# A nanobody interface with a bacterial DUF952 protein

The starting design is a nanobody of 122 residues, and modelling finds no reliable placement for it on its target, a bacterial DUF952 domain-containing protein. Every structure here is predicted, and every verdict on binding is computed from those structures rather than measured.

Target sequence: MIIYHIVTPEVWEKYKDENEYAAESLEAENFIHCSYRHQLDDVLDRYYRNQEKVLILHINPHLLTAKLVAEPSTKGEVYPHIYGRINKTAIVEVQERRLWNQR

Starting design: EVQVVESGGGLVQPGGSLRLSCAASGFSLSEGGYSIGWYRQAPGNQHERVAIINSYGITNYPDSVKGRFTISRDNAKNTGYLQMNSLKSEDTAVYYCATARWEFDILIGRYWGQGTQVTVSS

Structure prediction before any mutation:
Amino acid sequence: MIIYHIVTPEVWEKYKDENEYAAESLEAENFIHCSYRHQLDDVLDRYYRNQEKVLILHINPHLLTAKLVAEPSTKGEVYPHIYGRINKTAIVEVQERRLWNQR
Amino acid sequence: EVQVVESGGGLVQPGGSLRLSCAASGFSLSEGGYSIGWYRQAPGNQHERVAIINSYGITNYPDSVKGRFTISRDNAKNTGYLQMNSLKSEDTAVYYCATARWEFDILIGRYWGQGTQVTVSS
Repeated sequence: MIIYHIVTPEVWEKYKDENEYAAESLEAENFIHCSYRHQLDDVLDRYYRNQEKVLILHINPHLLTAKLVAEPSTKGEVYPHIYGRINKTAIVEVQERRLWNQR
Repeated sequence: EVQVVESGGGLVQPGGSLRLSCAASGFSLSEGGYSIGWYRQAPGNQHERVAIINSYGITNYPDSVKGRFTISRDNAKNTGYLQMNSLKSEDTAVYYCATARWEFDILIGRYWGQGTQVTVSS
């Protein structure tokens, strides 16, 4: 039920005083990329290997004001996409995750 | 060798229409994950996005052009289009096409054209 969005601490800091969060992909693609729980570790491993640390936003989709659409990526696997800004009241946890200690 | 080239600009009277084209080469819009956006810049102003269409066909427009401009794409022709109707003098600008590809939050590529002039004048 919870969906997940991965953001760097640097990007997240830009929104510390905002009521809503917007990833850069929103302006360029109309949606924000999210993952289901079973997809999260693979996404981190494939796309965030060069990050020392990320923040994982735990999102309750029932609290979102923006539309949530499950649709296939370029590889065909279905991912949750949020078509709009994420209201912070939908973010139920911000989890720090360290990545480089695995190497 | 990766290029995006705009065409179709020109001089038009208020109330008129123009159709801009955005031809891509060196990559394929059919590969998925590409959005196409149209931007404009009048002298002395910052860029304004006037239309975007993502790889799923979902569009977005600012209020300034909503209802008058329509973006579309033809992936088989590797081309995007901007149909501009009910043109006003304030639409006068250089219009730029840009493509962007994202995999999750990682920008893979962004390509801009050199622009095409649209002038709305009596």

Residues are numbered sequentially along each chain, not by an antibody convention. Each trial alters the best design so far, called the incumbent, and is judged against it.

## Binder positions 52 and 102

The first trial, I52Y in CDR2, is flagged as probably looser in its predicted binding than the starting design. Tyrosine replaces a branched aliphatic side chain with a larger aromatic one, but neither version settles convincingly on the target, so no contacts can explain the difference. Ile52 stays.

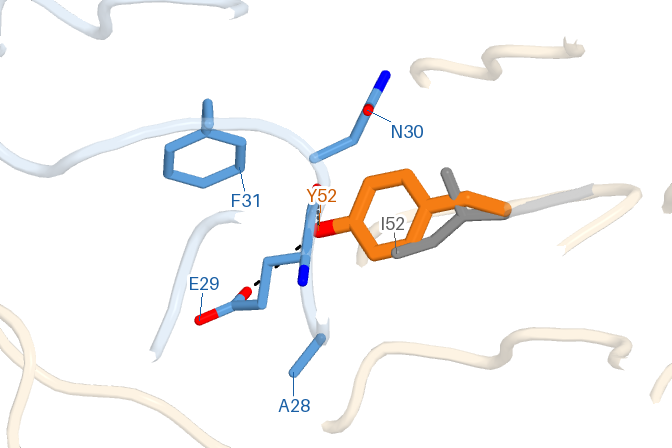
I52Y, with the old binder laid onto the new pose, the old side chain in gray, the new one in orange, and target Ala28, Glu29, Asn30 and Phe31 in blue. These views use one predicted model apiece and draw its polar contacts as dashes; some don't hold up in repeat predictions, and the text doesn't count them.

Checked in silico, W102L in CDR3 looks like a large upgrade. The binder now has a defined position, in which Leu102 rests against Ser25 and Glu29 of a target helix and its backbone forms a hydrogen bond to Glu29. A reasonable inference is that leucine fits against this helix where the bulky indole of tryptophan cannot. This variant becomes the incumbent.

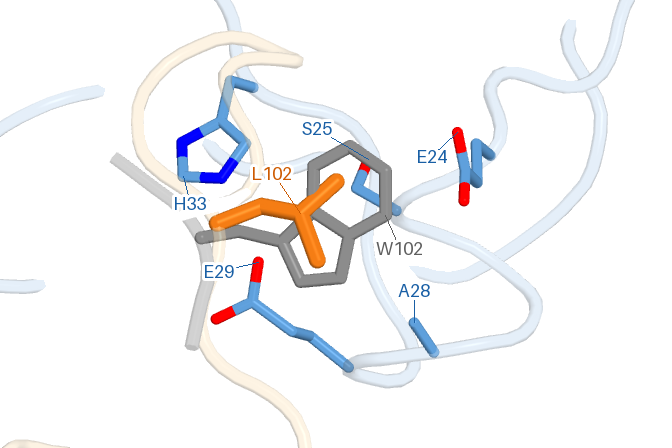
W102L beside target Glu24, Ser25, Ala28, Glu29 and His33.

The I52M/L102V mutant is expected to bind far less avidly than the incumbent. Met52 meets target Glu29 and Asn30, as isoleucine does. Val102 touches target Glu24 and Ala28 as well as Ser25 and Glu29, but its backbone hydrogen bond to Glu29 is gone. New contacts elsewhere, including a hydrogen bond from binder Asp105 to target Ser25, do not compensate. The shorter, β-branched valine may seat the loop differently, although the effects of the two changes cannot be separated. Neither is kept.

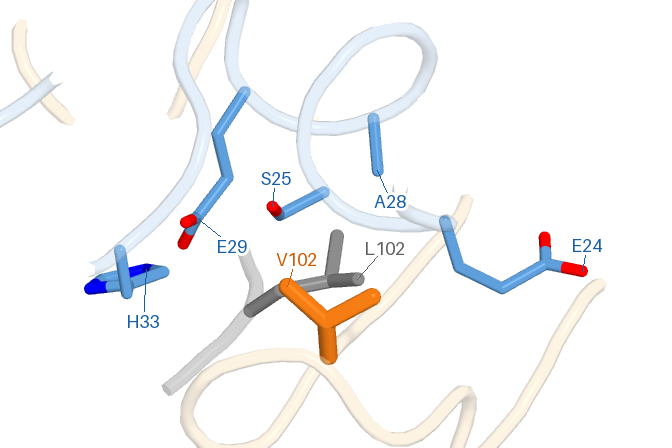
L102V among target Glu24, Ser25, Ala28, Glu29 and His33.

## The middle of CDR3

When the binder is modified through D105P, its predicted affinity falls sharply. In the incumbent, Asp105 only grazes a patch of the target that includes His5, Ser25 and His33, whereas Pro105 lies against target Tyr47 and Tyr48. The neighbouring contacts shift too: binder Leu102 trades target Ser25 for His33, binder Glu103 leaves Tyr47, and binder Leu107 reaches Ala28 and Glu29. Proline both restricts the backbone and removes a polar group, and either could account for the loss. Asp105 is retained.

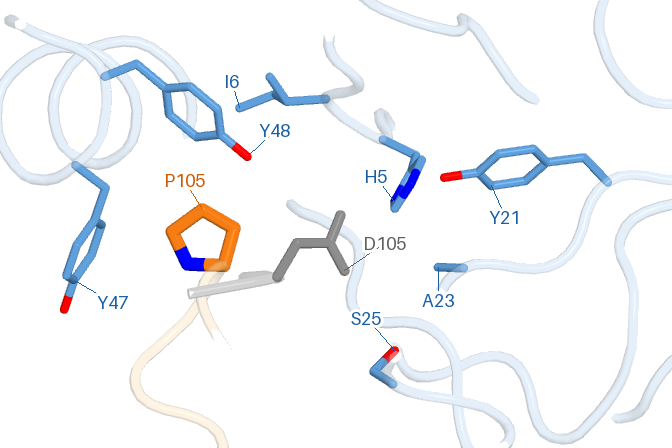
D105P with target His5, Ala23, Ser25, Tyr47 and Tyr48.

The S55K/F104V variant is predicted to bind the target better. In CDR2, Ser55 has no stable partner, and Lys55 merely brushes target Thr74. In CDR3, Phe104 touches target His33, Val43, Tyr47, Tyr48 and Tyr79, of which Val104 keeps His33 and Tyr47. Meanwhile binder Asp105 gains a hydrogen bond to target Ser25, and framework Arg49 gains one to the backbone of target Leu26. The smaller valine may let the binder settle closer to the helix, but this trial isolates neither change. Both pass into the new incumbent.

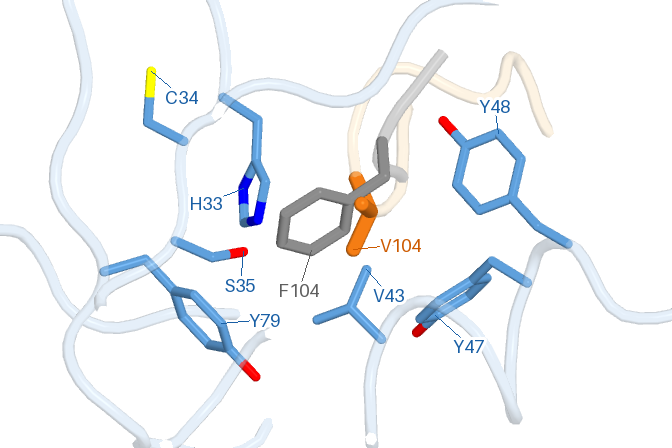
F104V with target His33, Val43, Tyr47, Tyr48 and Tyr79.

Modelling flags D105L as probably much looser than the incumbent. Asp105 now forms hydrogen bonds to target Ser25 and the backbone of His33, despite lying near the like charge of Glu29. Leucine leans on target His33 and Tyr48 but can make neither bond. Elsewhere, binder Ser35 loses its packing against target Glu29, while binder Glu103 gains a hydrogen bond to target Thr74. The bonds at position 105 seem to be worth more than relief from charge repulsion, and aspartate stays.

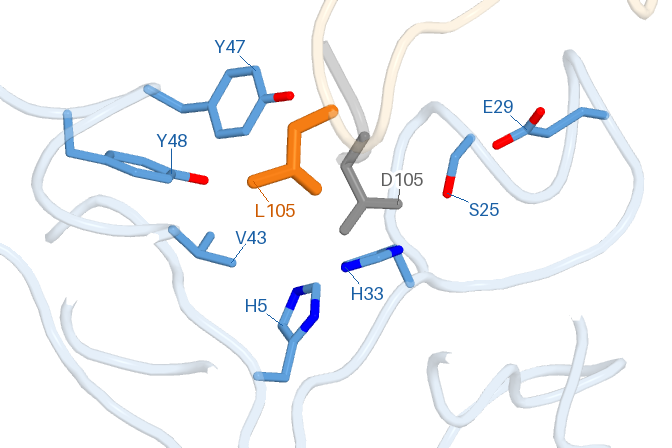
D105L with target His5, Ser25, Glu29, His33 and Tyr48.

In silico, Y56S/L102Y looks like a large downgrade. In CDR2, Tyr56 lies against target Phe31, Glu71, Pro72 and His81 and bonds to the backbone of Pro72; serine offers only a hydrogen bond to Glu71. Tyr102 keeps the contacts of leucine and adds target Glu24 and His33, yet binder Val104 loses its packing with His33, Asp105 its packing with Ser25, and Asn54 its bond to the Glu29 backbone. Lost aromatic packing in CDR2, crowding in CDR3, or both may be responsible. The incumbent stands.

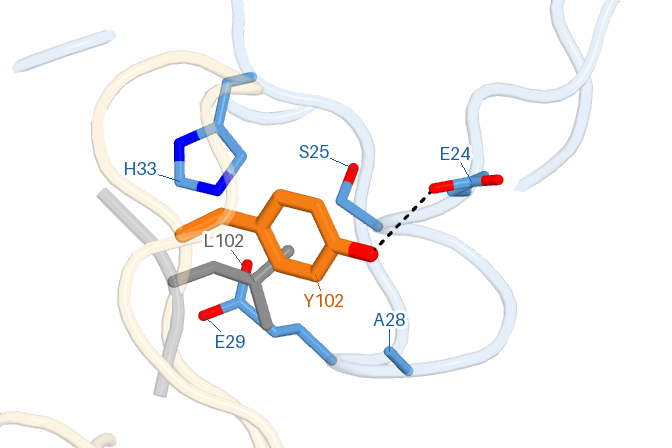
L102Y against target Glu24, Ser25, Ala28, Glu29 and His33.

## The CDR2 and CDR1 surfaces

The Y56V/T59N mutant should, by prediction, bind far less avidly than the incumbent. Val56 makes only glancing contact with target Glu71, Pro72 and Tyr83, and Asn59 loses the faint contact of threonine with target Asn30. Binder Asn54 and Asn60 give up their hydrogen bonds to target Glu29 and Asn30, although binder Arg49 gains one to Asn30. Both variants lacking Tyr56 fare badly, which suggests that its ring matters, though each carries a second change. The pair is set aside.

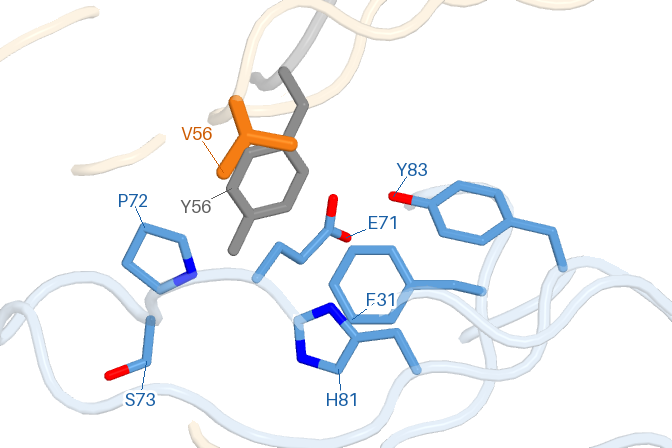
Y56V with target Phe31, Glu71, Pro72, His81 and Tyr83.

With the binder modified through S35M in CDR1, computed affinity drops steeply. Binder Ser35 sits against target Glu29 and forms a hydrogen bond to the backbone of Ala28, whereas the methionine variant cannot be placed on the target with any certainty. A serine reaches the target backbone only at close range, so there is probably no room for a long side chain. Ser35 remains.

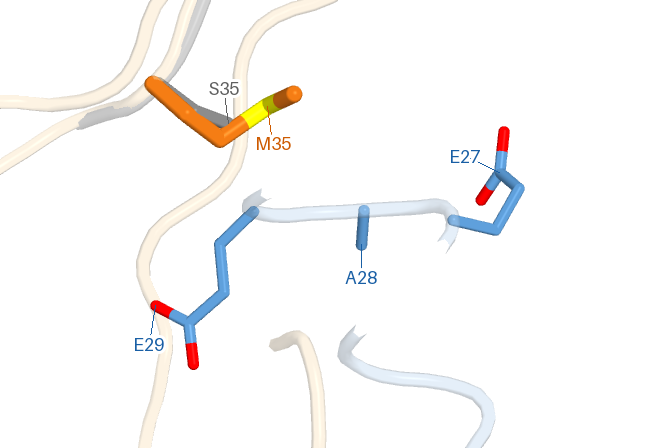
S35M, with the variant laid onto the earlier design's pose, beside target Glu27, Ala28 and Glu29.

The I58R variant is modelled as binding the target better. Ile58, in CDR2, touches only target Tyr83. Arginine preserves that contact, extends to Val69 and forms a salt bridge with Glu71, the latter two on a target strand. Its long aliphatic stem and charged tip appear well matched to a hydrophobic patch bordered by an acid, enough to outweigh the nearby positive charge of target Lys67. Arg58 joins the incumbent.

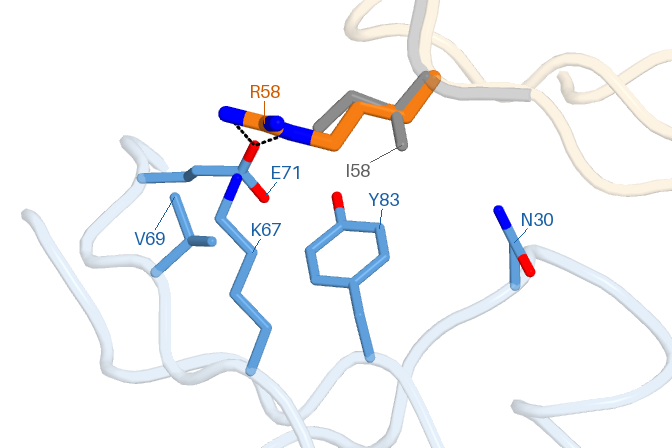
I58R with target Lys67, Val69, Glu71 and Tyr83.

K55T is flagged as probably indistinguishable from the incumbent in predicted binding. In the current complex, binder Lys55 forms a hydrogen bond to target Thr74, while threonine finds no lasting partner. That bond to a target loop seems to contribute little, perhaps because water can satisfy both groups equally well. Lys55 is carried forward.

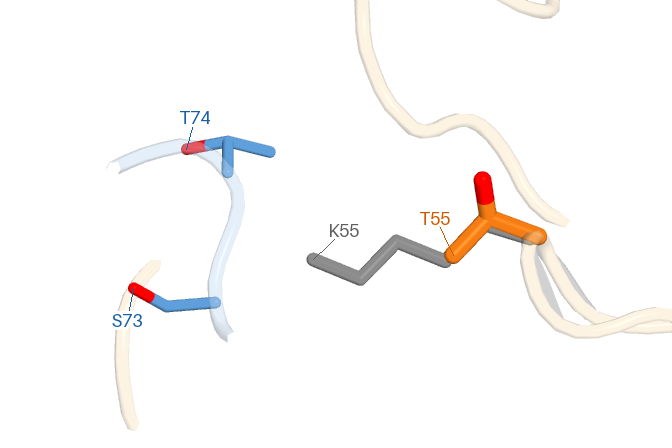
K55T near target Ser73 and Thr74.

## Charged residues and their neighbours

Checked computationally, D105N looks like an even exchange. Binder Asp105 at this stage forms hydrogen bonds to target His5, Ser25 and the backbone of His33, and asparagine reproduces them all while also resting against His33. The neutral amide removes the repulsion from target Glu29 with no evident benefit. The position therefore seems to depend on size and hydrogen bonding more than on charge. The incumbent keeps Asp105.

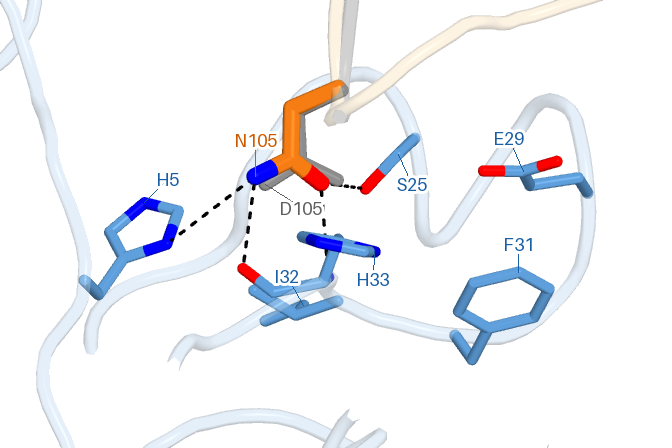
D105N with target His5, Ser25, Glu29 and His33.

The K55E/R58G mutant is expected to bind much less avidly than the incumbent. Glu55 exchanges the bond to target Thr74 for contact with Phe31 and brings a negative charge close to target Glu29. Gly58 forfeits both the salt bridge to target Glu71 and the packing against Val69 and Tyr83. Since position 55 tolerates threonine, the missing arginine is a likely cause, though repulsion from the new glutamate may add to it. Neither change is adopted.

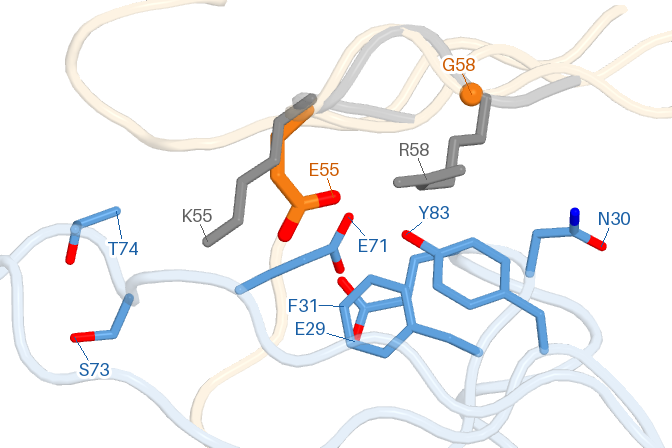
R58G and K55E with target Glu29, Phe31, Glu71, Thr74 and Tyr83.

Modifying the binder through I52F/T59D makes its predicted affinity fall a long way. Binder Ile52 nestles against target Ala28, Glu29 and Asn30, and Thr59 just reaches Asn30; with both replaced, the complex has no dependable arrangement. Phenylalanine may be too bulky here, in keeping with the earlier result for tyrosine, while aspartate adds negative charge to a binder facing an acidic surface. Their shares are unresolved, and both are dropped.

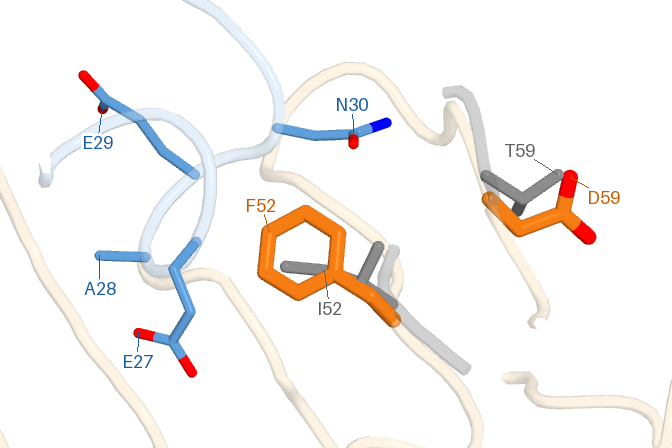
I52F and T59D with target Glu27, Ala28, Glu29 and Asn30.

The D105L variant, made this time with Arg58 present, is predicted to bind the target worse. Leucine touches only target Tyr48, and the hydrogen bonds to His5, Ser25 and the His33 backbone disappear. Read alongside the neutral result for asparagine, this points to lost hydrogen bonding as the cost. Asp105 again stays.

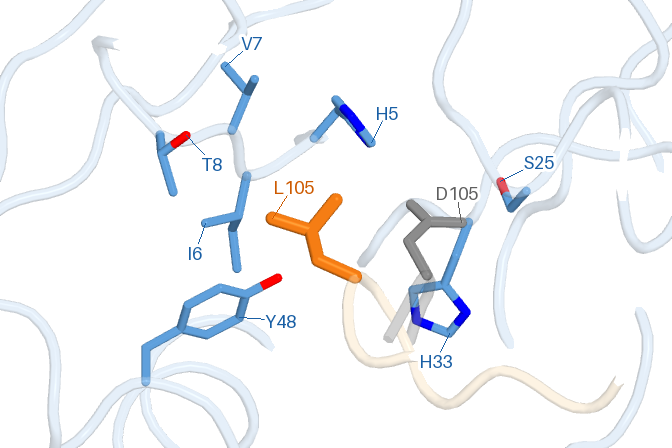
D105L with target His5, Ser25, His33 and Tyr48.

The prediction flags R58L/T59Q as probably far looser than the incumbent. Leu58, like the original isoleucine, reaches only target Tyr83, giving up Val69 and the salt bridge to Glu71. Gln59 skims target Asn30 much as threonine does, and binder Tyr56 loses its packing against target Pro72. The contacts implicate position 58, though a contribution from glutamine cannot be excluded. The incumbent is unchanged.

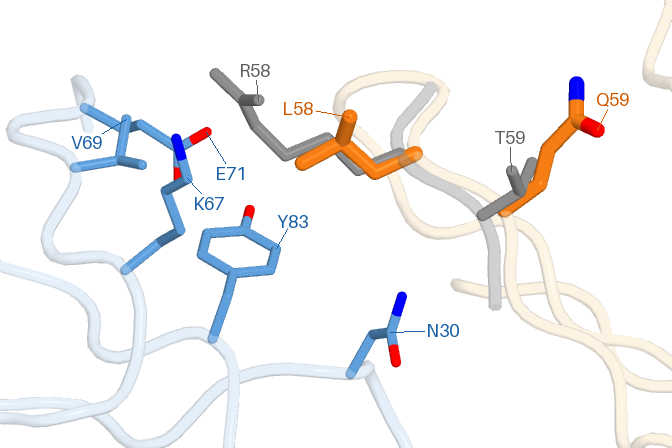
R58L and T59Q with target Asn30, Lys67, Val69, Glu71 and Tyr83.

Examined in silico, S35N/R110N looks like a severe downgrade. Asn35 still touches target Glu29 but lacks the hydrogen bond of serine to the Ala28 backbone. In CDR3, Asn110 makes no persistent contact, so the salt bridge from Arg110 to target Glu27 is lost. Binder Tyr39 and Val104 also lose packing against target Glu27 and Val43 respectively, although the Val104 backbone gains a bond to target His33. Each change removes a polar link to the same helix, so either could explain the result, and neither is kept.

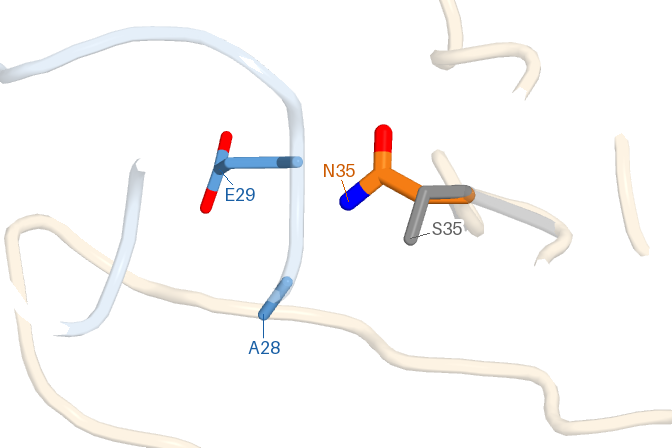
S35N beside target Ala28 and Glu29.

## The interface as a whole

The best design of the series carries S55K/I58R/W102L/F104V. It is predicted to bind far better than the starting design, and its interface is modelled with confidence.

Final design: EVQVVESGGGLVQPGGSLRLSCAASGFSLSEGGYSIGWYRQAPGNQHERVAIINKYGRTNYPDSVKGRFTISRDNAKNTGYLQMNSLKSEDTAVYYCATARLEVDILIGRYWGQGTQVTVSS

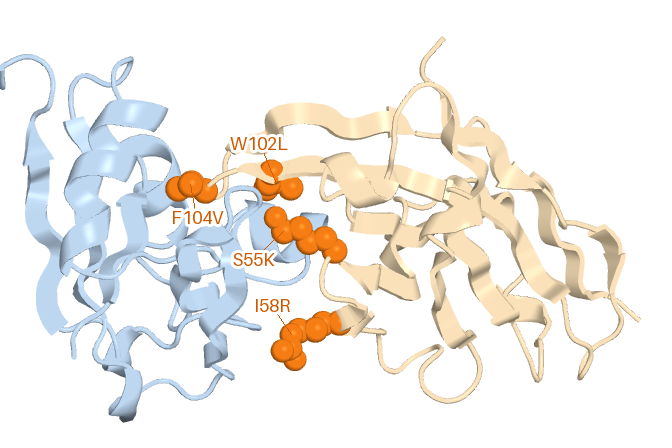
The whole final complex, with the target in pale blue, the binder in pale orange, and the side chains that differ from the start as orange spheres.

The predictions favor a binder that surrounds the target helix from Ser25 to Glu29 with side chains of modest size: a small hydrogen-bonding serine at 35, isoleucine at 52 and leucine at 102. Polar contacts complete this part of the site. Binder Arg110 and Tyr39 engage target Glu27, Arg49 and Asn54 bond to the helix backbone, and Asn60 bonds to target Asn30, although none of these is tested alone.

On the target strands, the predictions favor arginine at binder position 58, pairing with Glu71, and probably tyrosine at 56, lying against Pro72 and His81. In CDR3 they favor aspartate or asparagine at 105 for hydrogen bonds to target His5, Ser25 and His33. Valine suffices at 104, where it joins binder Glu103 and Ile106 against target Tyr47. Position 55 accepts lysine or threonine equally.

The changes to avoid, on these predictions, are aromatic bulk at 52 or 102, a larger side chain at 35, leucine or proline at 105, and loss of the ring at 56 or the arginine at 58 or 110, with less certainty wherever changes come only in pairs. Overall they favor a close fit and well-placed polar groups over simply touching more of the target.